# Nanobody swaps against an L,D-transpeptidase

The target is an L,D-transpeptidase from Candidatus Comchoanobacteraceae.

Target sequence: MHSLKKNESCIFILGRIQELRLCHQGQILKYPISTAKRGYGEQHNSFKTPRGWHYVRAIIGKEQPINTFFKARRPSNLSQDISGRILWLCGLESHNHTPQQHSMLRYIYIHGTPRKFLKTPSSIGCINMYNQDIAALCQKIPRYCKVFIDGEE

Starting nanobody, numbered sequentially: EVQLVESGGGLVQPGGSLRLSCAASGRTFSDLDFGWFRQAPGKGRELVASITDDEDLTYYPDSVEGRFTISRDNAKRMVYLQMNSLRAEDTAVYYCAAGDADRPGAGFDYWGQGTQVTVSS

The two are predicted to dock like this:
Amino acid sequence: MHSLKKNESCIFILGRIQELRLCHQGQILKYPISTAKRGYGEQHNSFKTPRGWHYVRAIIGKEQPINTFFKARRPSNLSQDISGRILWLCGLESHNHTPQQHSMLRYIYIHGTPRKFLKTPSSIGCINMYNQDIAALCQKIPRYCKVFIDGEE
Amino acid sequence: EVQLVESGGGLVQPGGSLRLSCAASGRTFSDLDFGWFRQAPGKGRELVASITDDEDLTYYPDSVEGRFTISRDNAKRMVYLQMNSLRAEDTAVYYCAAGDADRPGAGFDYWGQGTQVTVSS
Repeated sequence: MHSLKKNESCIFILGRIQELRLCHQGQILKYPISTAKRGYGEQHNSFKTPRGWHYVRAIIGKEQPINTFFKARRPSNLSQDISGRILWLCGLESHNHTPQQHSMLRYIYIHGTPRKFLKTPSSIGCINMYNQDIAALCQKIPRYCKVFIDGEE
Repeated sequence: EVQLVESGGGLVQPGGSLRLSCAASGRTFSDLDFGWFRQAPGKGRELVASITDDEDLTYYPDSVEGRFTISRDNAKRMVYLQMNSLRAEDTAVYYCAAGDADRPGAGFDYWGQGTQVTVSS
């Protein structure tokens, strides 16, 4: 397990306060988020937000307008719950990387939404952001940015 | 609803090759992500390859990387697993599975019945 390099970017999901923190170039940037309504857990079909270390395996939508809707990770002309950008997560620990607890196979994203969530847990597993915020985040994070999801106090 | 049917399993010698096929029927093939899983006797299921619907992203665990290749043919509605340099520890029932990219949160919900691969002298 590598320690964080000098000037390396890292994302922390603080589930207790519904806040994403980006550590980037010696600064901490904060964004409101919404995680799963059902709380935190790794099981397949639990509709809970998985915990622990992940990395961003793919960023989808960087070349699209910031309010673009997505269906099946493709731009859509029809209004959708998923919008802005999609950061597809892959787990780095056994509890989020095995077949029945595999964040990647559960389609766990950090993604934009047109819905006003007011820092309240309301998703079915993903981490929601406002479209302007995820667009700003995507301009700053490197390829394969690490993400820690802390669902506890 | 999606139905998945695997074929191409069988008996093969160590060092040999085998190609598994998975026929998908039901809803739109191009909206599905696919994976191959295996389960040896007395062990849990293990992901051995996955491929996305249209991003052409693949994933392989270290145990099979460089030996196994997943591919898909959207026109034929087929998914393949090419297995090379087979070893005794690759002996398992192999399952094709799919996830609907339109239903984030649900994950990989569709499974085939499996096909047996046996690697032995």

All structures and binding effects here are computed, not measured, and may be mistaken.

## The CDRs and the target's loops

What happens with glycine in place of the binder's Ala106, a CDR3 residue that grazes the target's His44, Asn45 and Phe47?

Result: The modelled interaction gets stronger, and this mutant becomes the parent sequence. Gly106 lies lightly against target residues 105–107, and the binder's Ala101 gains contact with the target's Tyr107, although hydrogen bonds to the target's His44 and Asn45 are lost. Glycine's flexibility may let CDR3 settle differently.

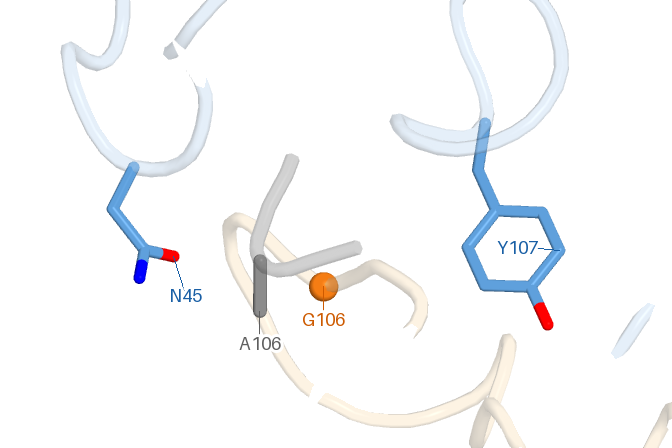
Glycine in place of Ala106 near the target's Asn45 and Tyr107, with the old side chain gray, the new orange and target residues blue. Each close-up shows one of several predicted models, with close polar atoms joined by dashes; the description keeps to bonds found in a majority of the models.

How does the binder fare with asparagine in place of Asp53, alanine in place of Pro104 and glutamine in place of Asp109? In CDR2, Asp53 forms salt bridges with the target's Arg73 and Arg74. In CDR3, Pro104 brushes the target's Phe47 and Ile124, and Asp109 hydrogen-bonds to its His44.

Result: The modelled interaction gets much weaker. Asn53 hydrogen-bonds to the target's Ala72 backbone, Ala104 meets its Tyr109, and Gln109 bonds to its Asn45. Losing a negative charge beside two arginines is a plausible cause, though the swaps cannot be separated.

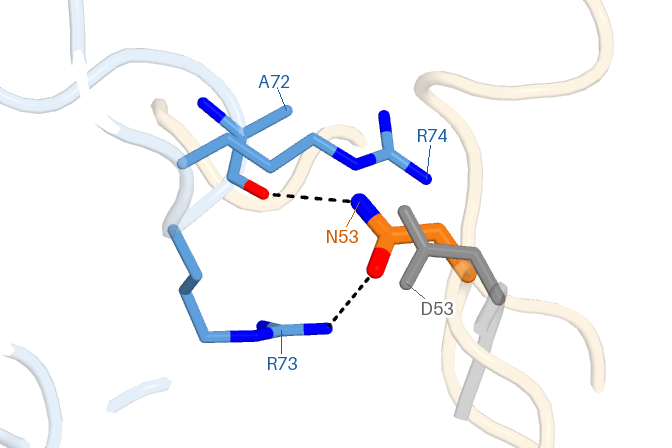
Asparagine in place of Asp53, with the target's Ala72, Arg73 and Arg74.

What about serine in place of Glu55, glycine in place of Asp56 and proline in place of Ala101? The two CDR2 acids make no lasting target contact, while Ala101 rests on the target's Ala72 and Tyr107.

Result: Together they strengthen the modelled interaction, and all three enter the parent sequence. Pro101 keeps alanine's contacts, and residues 55 and 56 remain unengaged. The binder's Asp54 takes over the Arg73 salt bridge from Asp53 and lies against both target arginines. A stiffer CDR3 or a reshaped CDR2 could be responsible.

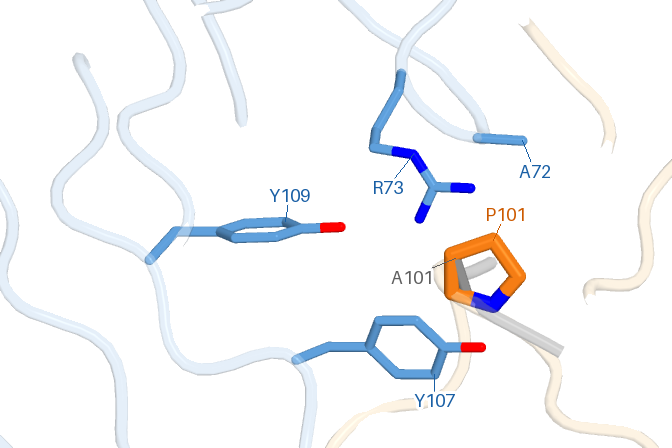
Proline in place of Ala101, with the target's Ala72, Arg73, Tyr107 and Tyr109.

What follows from glycine in place of Asp31, asparagine in place of Asp100 and tyrosine in place of Asp102? Asp31 in CDR1 has no steady partner, and Asp100 skims the target's Tyr107. Asp102 forms a salt bridge with the target's Lys71 and a hydrogen bond to its Ala72 backbone.

Result: This mutant has a weaker modelled interaction. Contacts at 31 and 100 are unchanged, while Tyr102 still touches Lys71 and Ala72 but makes neither polar bond. That loss may matter, though three charges disappear at once.

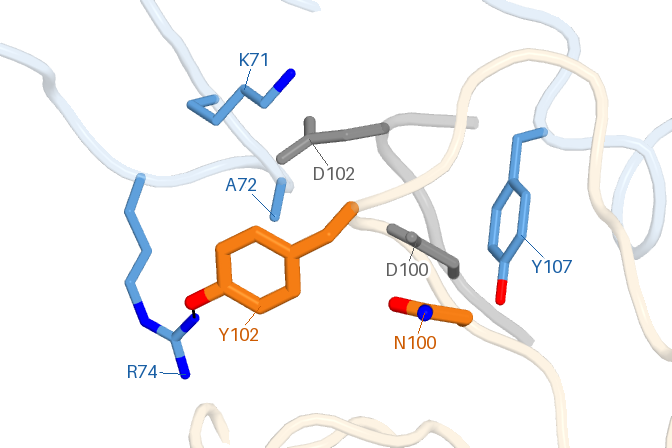
Tyrosine in place of Asp102 and asparagine in place of Asp100, with the target's Lys71, Ala72, Arg74 and Tyr107.

## The target's strands and helix

What does tryptophan do in place of Leu57, a CDR2 residue resting against Arg57 on a target strand?

Result: The modelled interaction weakens sharply, and no reliable binding arrangement emerges. The double ring may be too large for this spot.

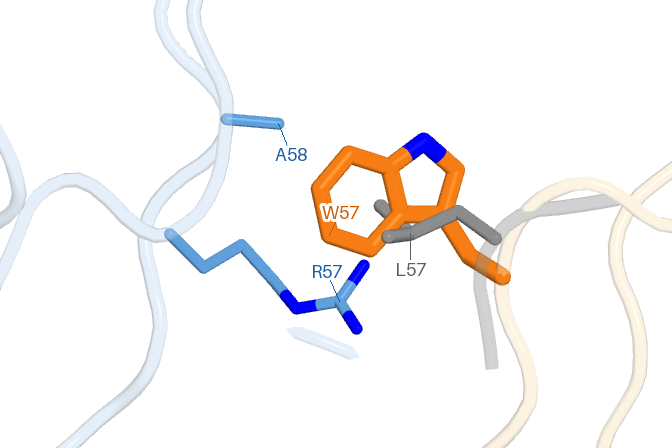
Tryptophan in place of Leu57, with the target's Arg57 and Ala58.

And leucine in place of Phe108, whose ring in CDR3 lies against Leu105 on the target's helix?

Result: A far weaker modelled interaction follows. Leu108 only grazes the target's Leu105 and Tyr107. It is hydrophobic too, but probably lacks the ring's reach and broad surface.

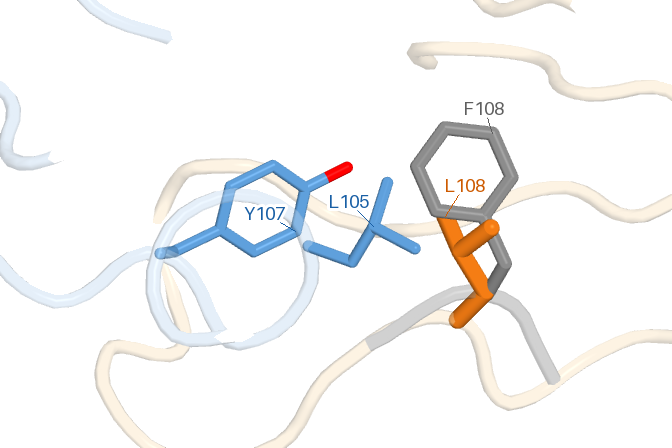
Leucine in place of Phe108, with the target's Leu105 and Tyr107.

How does tryptophan fare in place of Tyr59, Pro101 and Phe108 together? Tyr59 in CDR2 hydrogen-bonds to the target's His97 and leans on it and Met104. Pro101 contacts the target's Ala72 and Tyr107, and Phe108 its Leu105.

Result: The modelled interaction gets much weaker, with no dependable placement of the binder. Three enlarged side chains may crowd the interface, but none can be singled out.

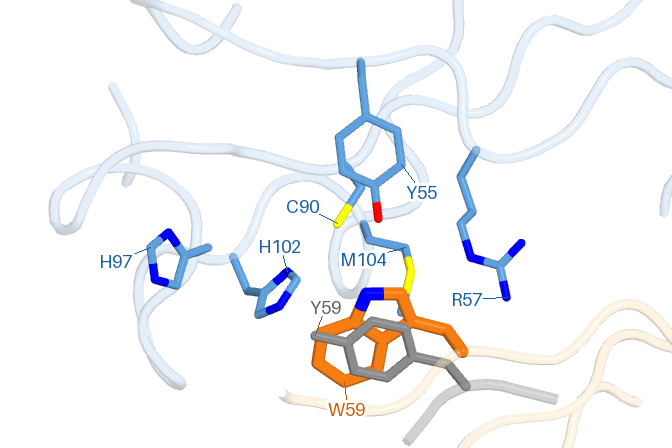
Tryptophan in place of Tyr59, with the target's Tyr55, Arg57, Cys90, His97, His102 and Met104.

What comes of tryptophan in place of Thr52, and tyrosine in place of both Leu57 and Gly105? Thr52 in CDR2 sits against the target's Arg73 and Trp88, and Leu57 against its Arg57. Gly105 in CDR3 brushes the target's Asn45, Phe47, Arg106 and Ile124.

Result: The binder finds no convincing position, and the modelled interaction is far weaker. Crowding is again plausible, consistent with the lone tryptophan at 57.

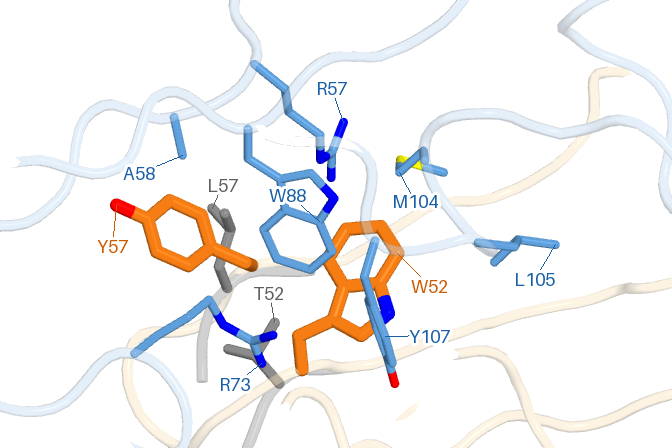
Tryptophan in place of Thr52 and tyrosine in place of Leu57, with the target's Arg57, Ala58, Arg73, Trp88, Met104, Leu105 and Tyr107.

What changes with lysine in place of Ser50, a CDR2 residue in faint contact with the target's Met104?

Result: The modelled interaction becomes much weaker. Lys50 hydrogen-bonds to the target's Tyr107 and Leu105 backbone, but the binder shifts. Its framework Phe37 leaves Leu105, its Tyr59 loses the bond to His97, and its Arg27 approaches the target's like-charged Lys71. The long side chain seems to gain contacts by displacing others.

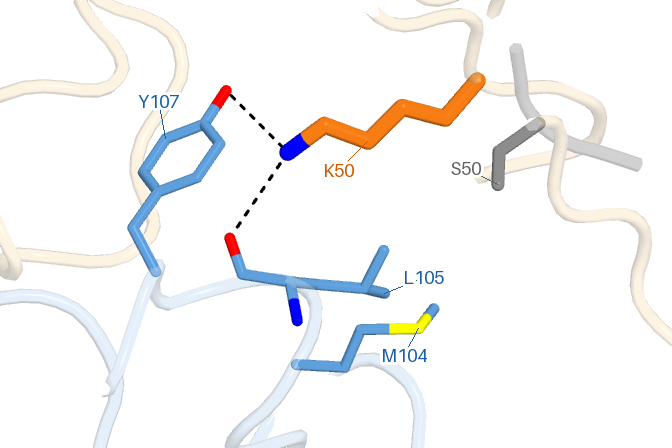
Lysine in place of Ser50, with the target's Met104, Leu105 and Tyr107.

What about leucine in place of Gly107 in CDR3, which shares a backbone hydrogen bond with the target's Leu105?

Result: Here the modelled interaction weakens greatly. Leu107 keeps that bond and adds packing against Leu105, but the binder's Asp109 loses its bond to the target's His44. The contacts hardly explain so large a drop; the loop may need glycine's backbone freedom.

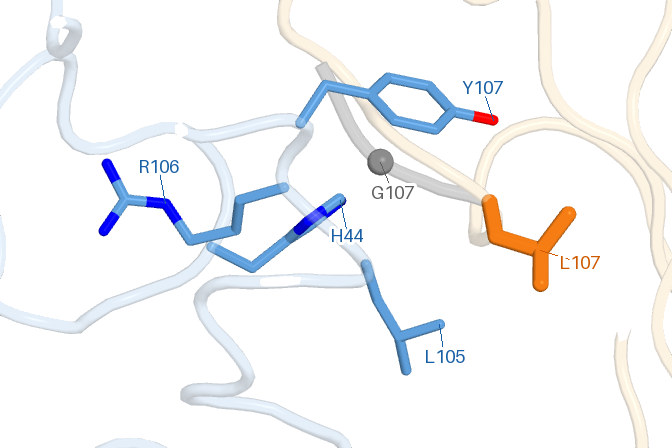
Leucine in place of Gly107, with the target's His44, Leu105, Arg106 and Tyr107.

## CDR3 and its neighbours

How does the binder respond to glycine in place of Ser55, proline in place of Gly99 and serine in place of Pro104? Ser55 has no steady partner, Gly99 skims the target's Tyr107, and Pro104 brushes its Phe47 and Ile124.

Result: The modelled interaction is much weaker, and the binder's placement is uncertain. Moving glycines and prolines could alter loop shape, though no swap is isolated.

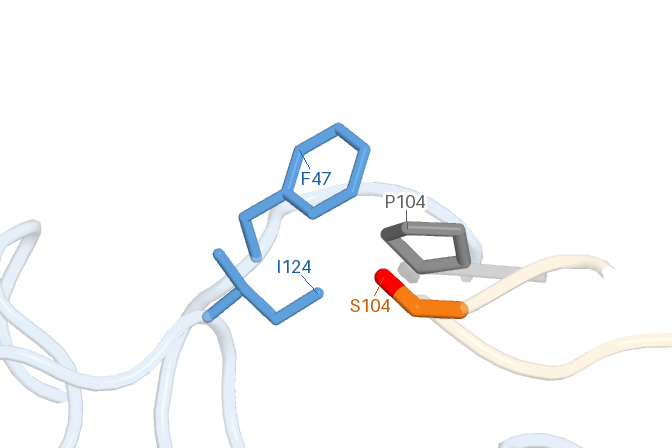
Serine in place of Pro104, with the target's Phe47 and Ile124.

What happens with tyrosine in place of Thr52, phenylalanine in place of Pro101 and methionine in place of Pro104? The old residues touch the target's Arg73 and Trp88, its Ala72 and Tyr107, and, lightly, its Phe47 and Ile124, respectively.

Result: This trio greatly weakens the modelled interaction and yields no trustworthy arrangement. Added bulk or the loss of two loop-stiffening prolines may be the cause.

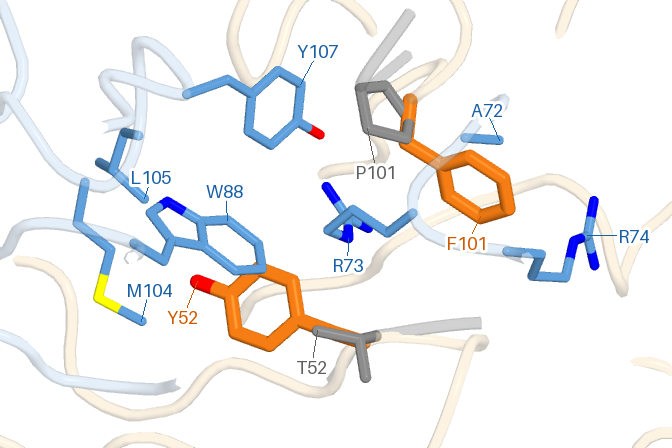
Phenylalanine in place of Pro101 and tyrosine in place of Thr52, with the target's Ala72, Arg73, Arg74, Trp88, Met104, Leu105 and Tyr107.

What does leucine alone do in place of Gly99, which just reaches the target's Tyr107?

Result: The modelled interaction gets far weaker, with no settled position for the binder. As with the proline mutant, there may be too little room or backbone freedom here for a side chain.

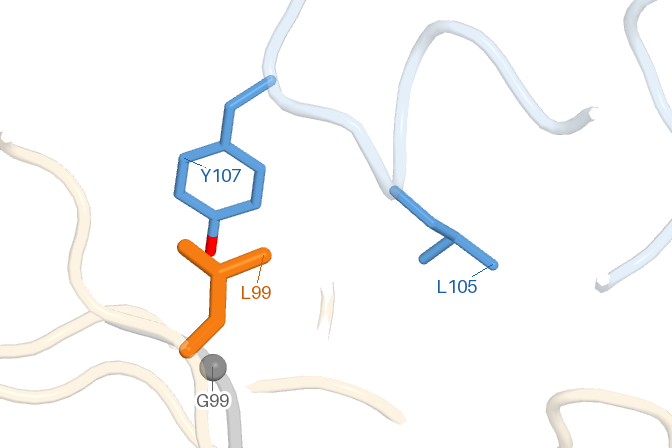
Leucine in place of Gly99, with the target's Leu105 and Tyr107.

And tryptophan in place of Asp102, the partner of the target's Lys71 and Ala72?

Result: The swap weakens the modelled interaction. Trp102 spreads over the target's Lys71, Ala72 and Arg74 and makes a backbone hydrogen bond to Lys71, but the salt bridge is gone, as is the bond from the binder's Tyr59 to His97. Like the tyrosine mutant, this suggests that a ring cannot make up for the charge.

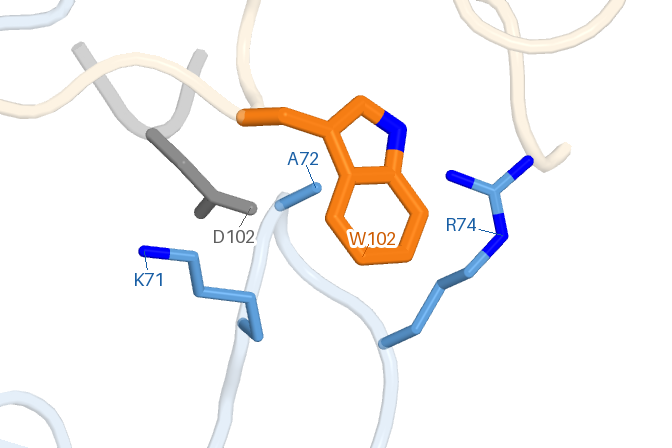
Tryptophan in place of Asp102, with the target's Lys71, Ala72 and Arg74.

## The flanks of CDR2

What follows from leucine in place of Thr58, which grazes the target's Arg57?

Result: The modelled interaction stays about the same, so the parent sequence stands. Leu58 bonds to Arg57 through its backbone, while the binder's Asp54 loses the target's Arg73 and Arg74, and Asp53 regains Arg73. These changes may roughly cancel.

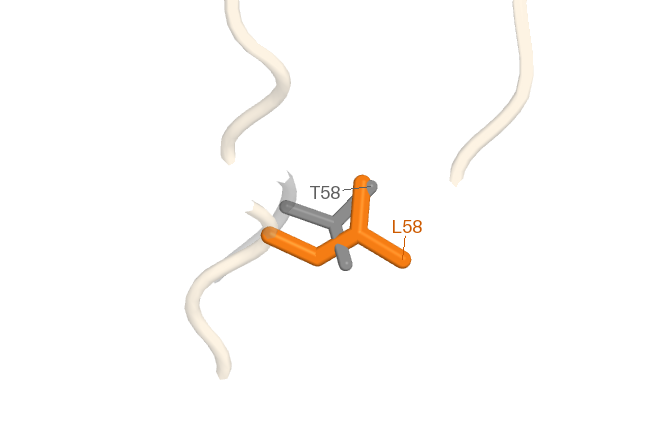
Leucine in place of Thr58, with no target residue close enough to draw.

What about threonine in place of Ser50, lightly touching the target's Met104?

Result: The modelled interaction gets stronger, and the parent sequence takes this swap. Thr50 brushes both Met104 and Leu105 of the target, and the binder's Asp31 now meets the target's Ala72. One extra methyl may fill a little space without the displacement lysine causes.

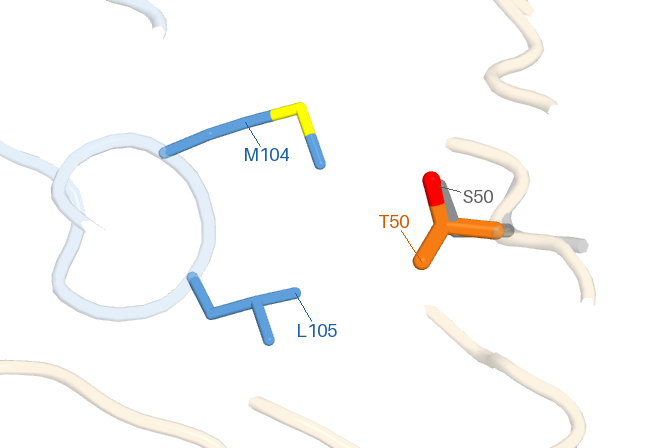
Threonine in place of Ser50, with the target's Met104 and Leu105.

## What this target wants

The best design carries Thr50, Ser55, Gly56, Pro101 and Gly106. Its modelled interaction is far stronger than the starting nanobody's, and its interface is predicted with confidence.

Its sequence: EVQLVESGGGLVQPGGSLRLSCAASGRTFSDLDFGWFRQAPGKGRELVATITDDSGLTYYPDSVEGRFTISRDNAKRMVYLQMNSLRAEDTAVYYCAAGDPDRPGGGFDYWGQGTQVTVSS

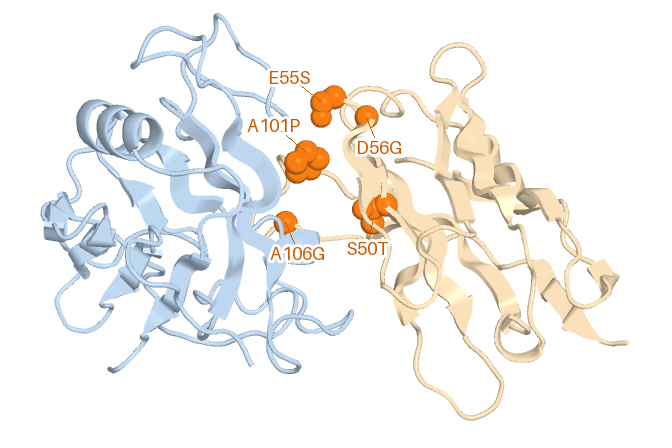
The whole final complex, with the target pale blue, the binder pale orange and side chains that differ from the start as orange spheres.

The predictions favor acidic side chains facing the target's basic loop: binder Asp33 and Asp54 toward Arg73, Asp53 toward Arg74, and Asp102 toward Lys71. They favor hydrophobic cover for the target's Leu105, supplied by Phe37, Leu47 and the ring of Phe108. The binder's Tyr59 and Asp109 add hydrogen bonds to the target's His97 and His44. Of these binder positions, only 102 and 108 are tested singly.

Elsewhere the predictions favor modest size: threonine at binder position 50, leucine at 57, and glycine at 99, 106 and 107. Thr52 and Pro101 also appear suitable, though that evidence comes from combined swaps. The predictions argue against lysine at 50, large rings at 57, leucine at 99, 107 or 108, and trading the charge at 102 for aromatic bulk.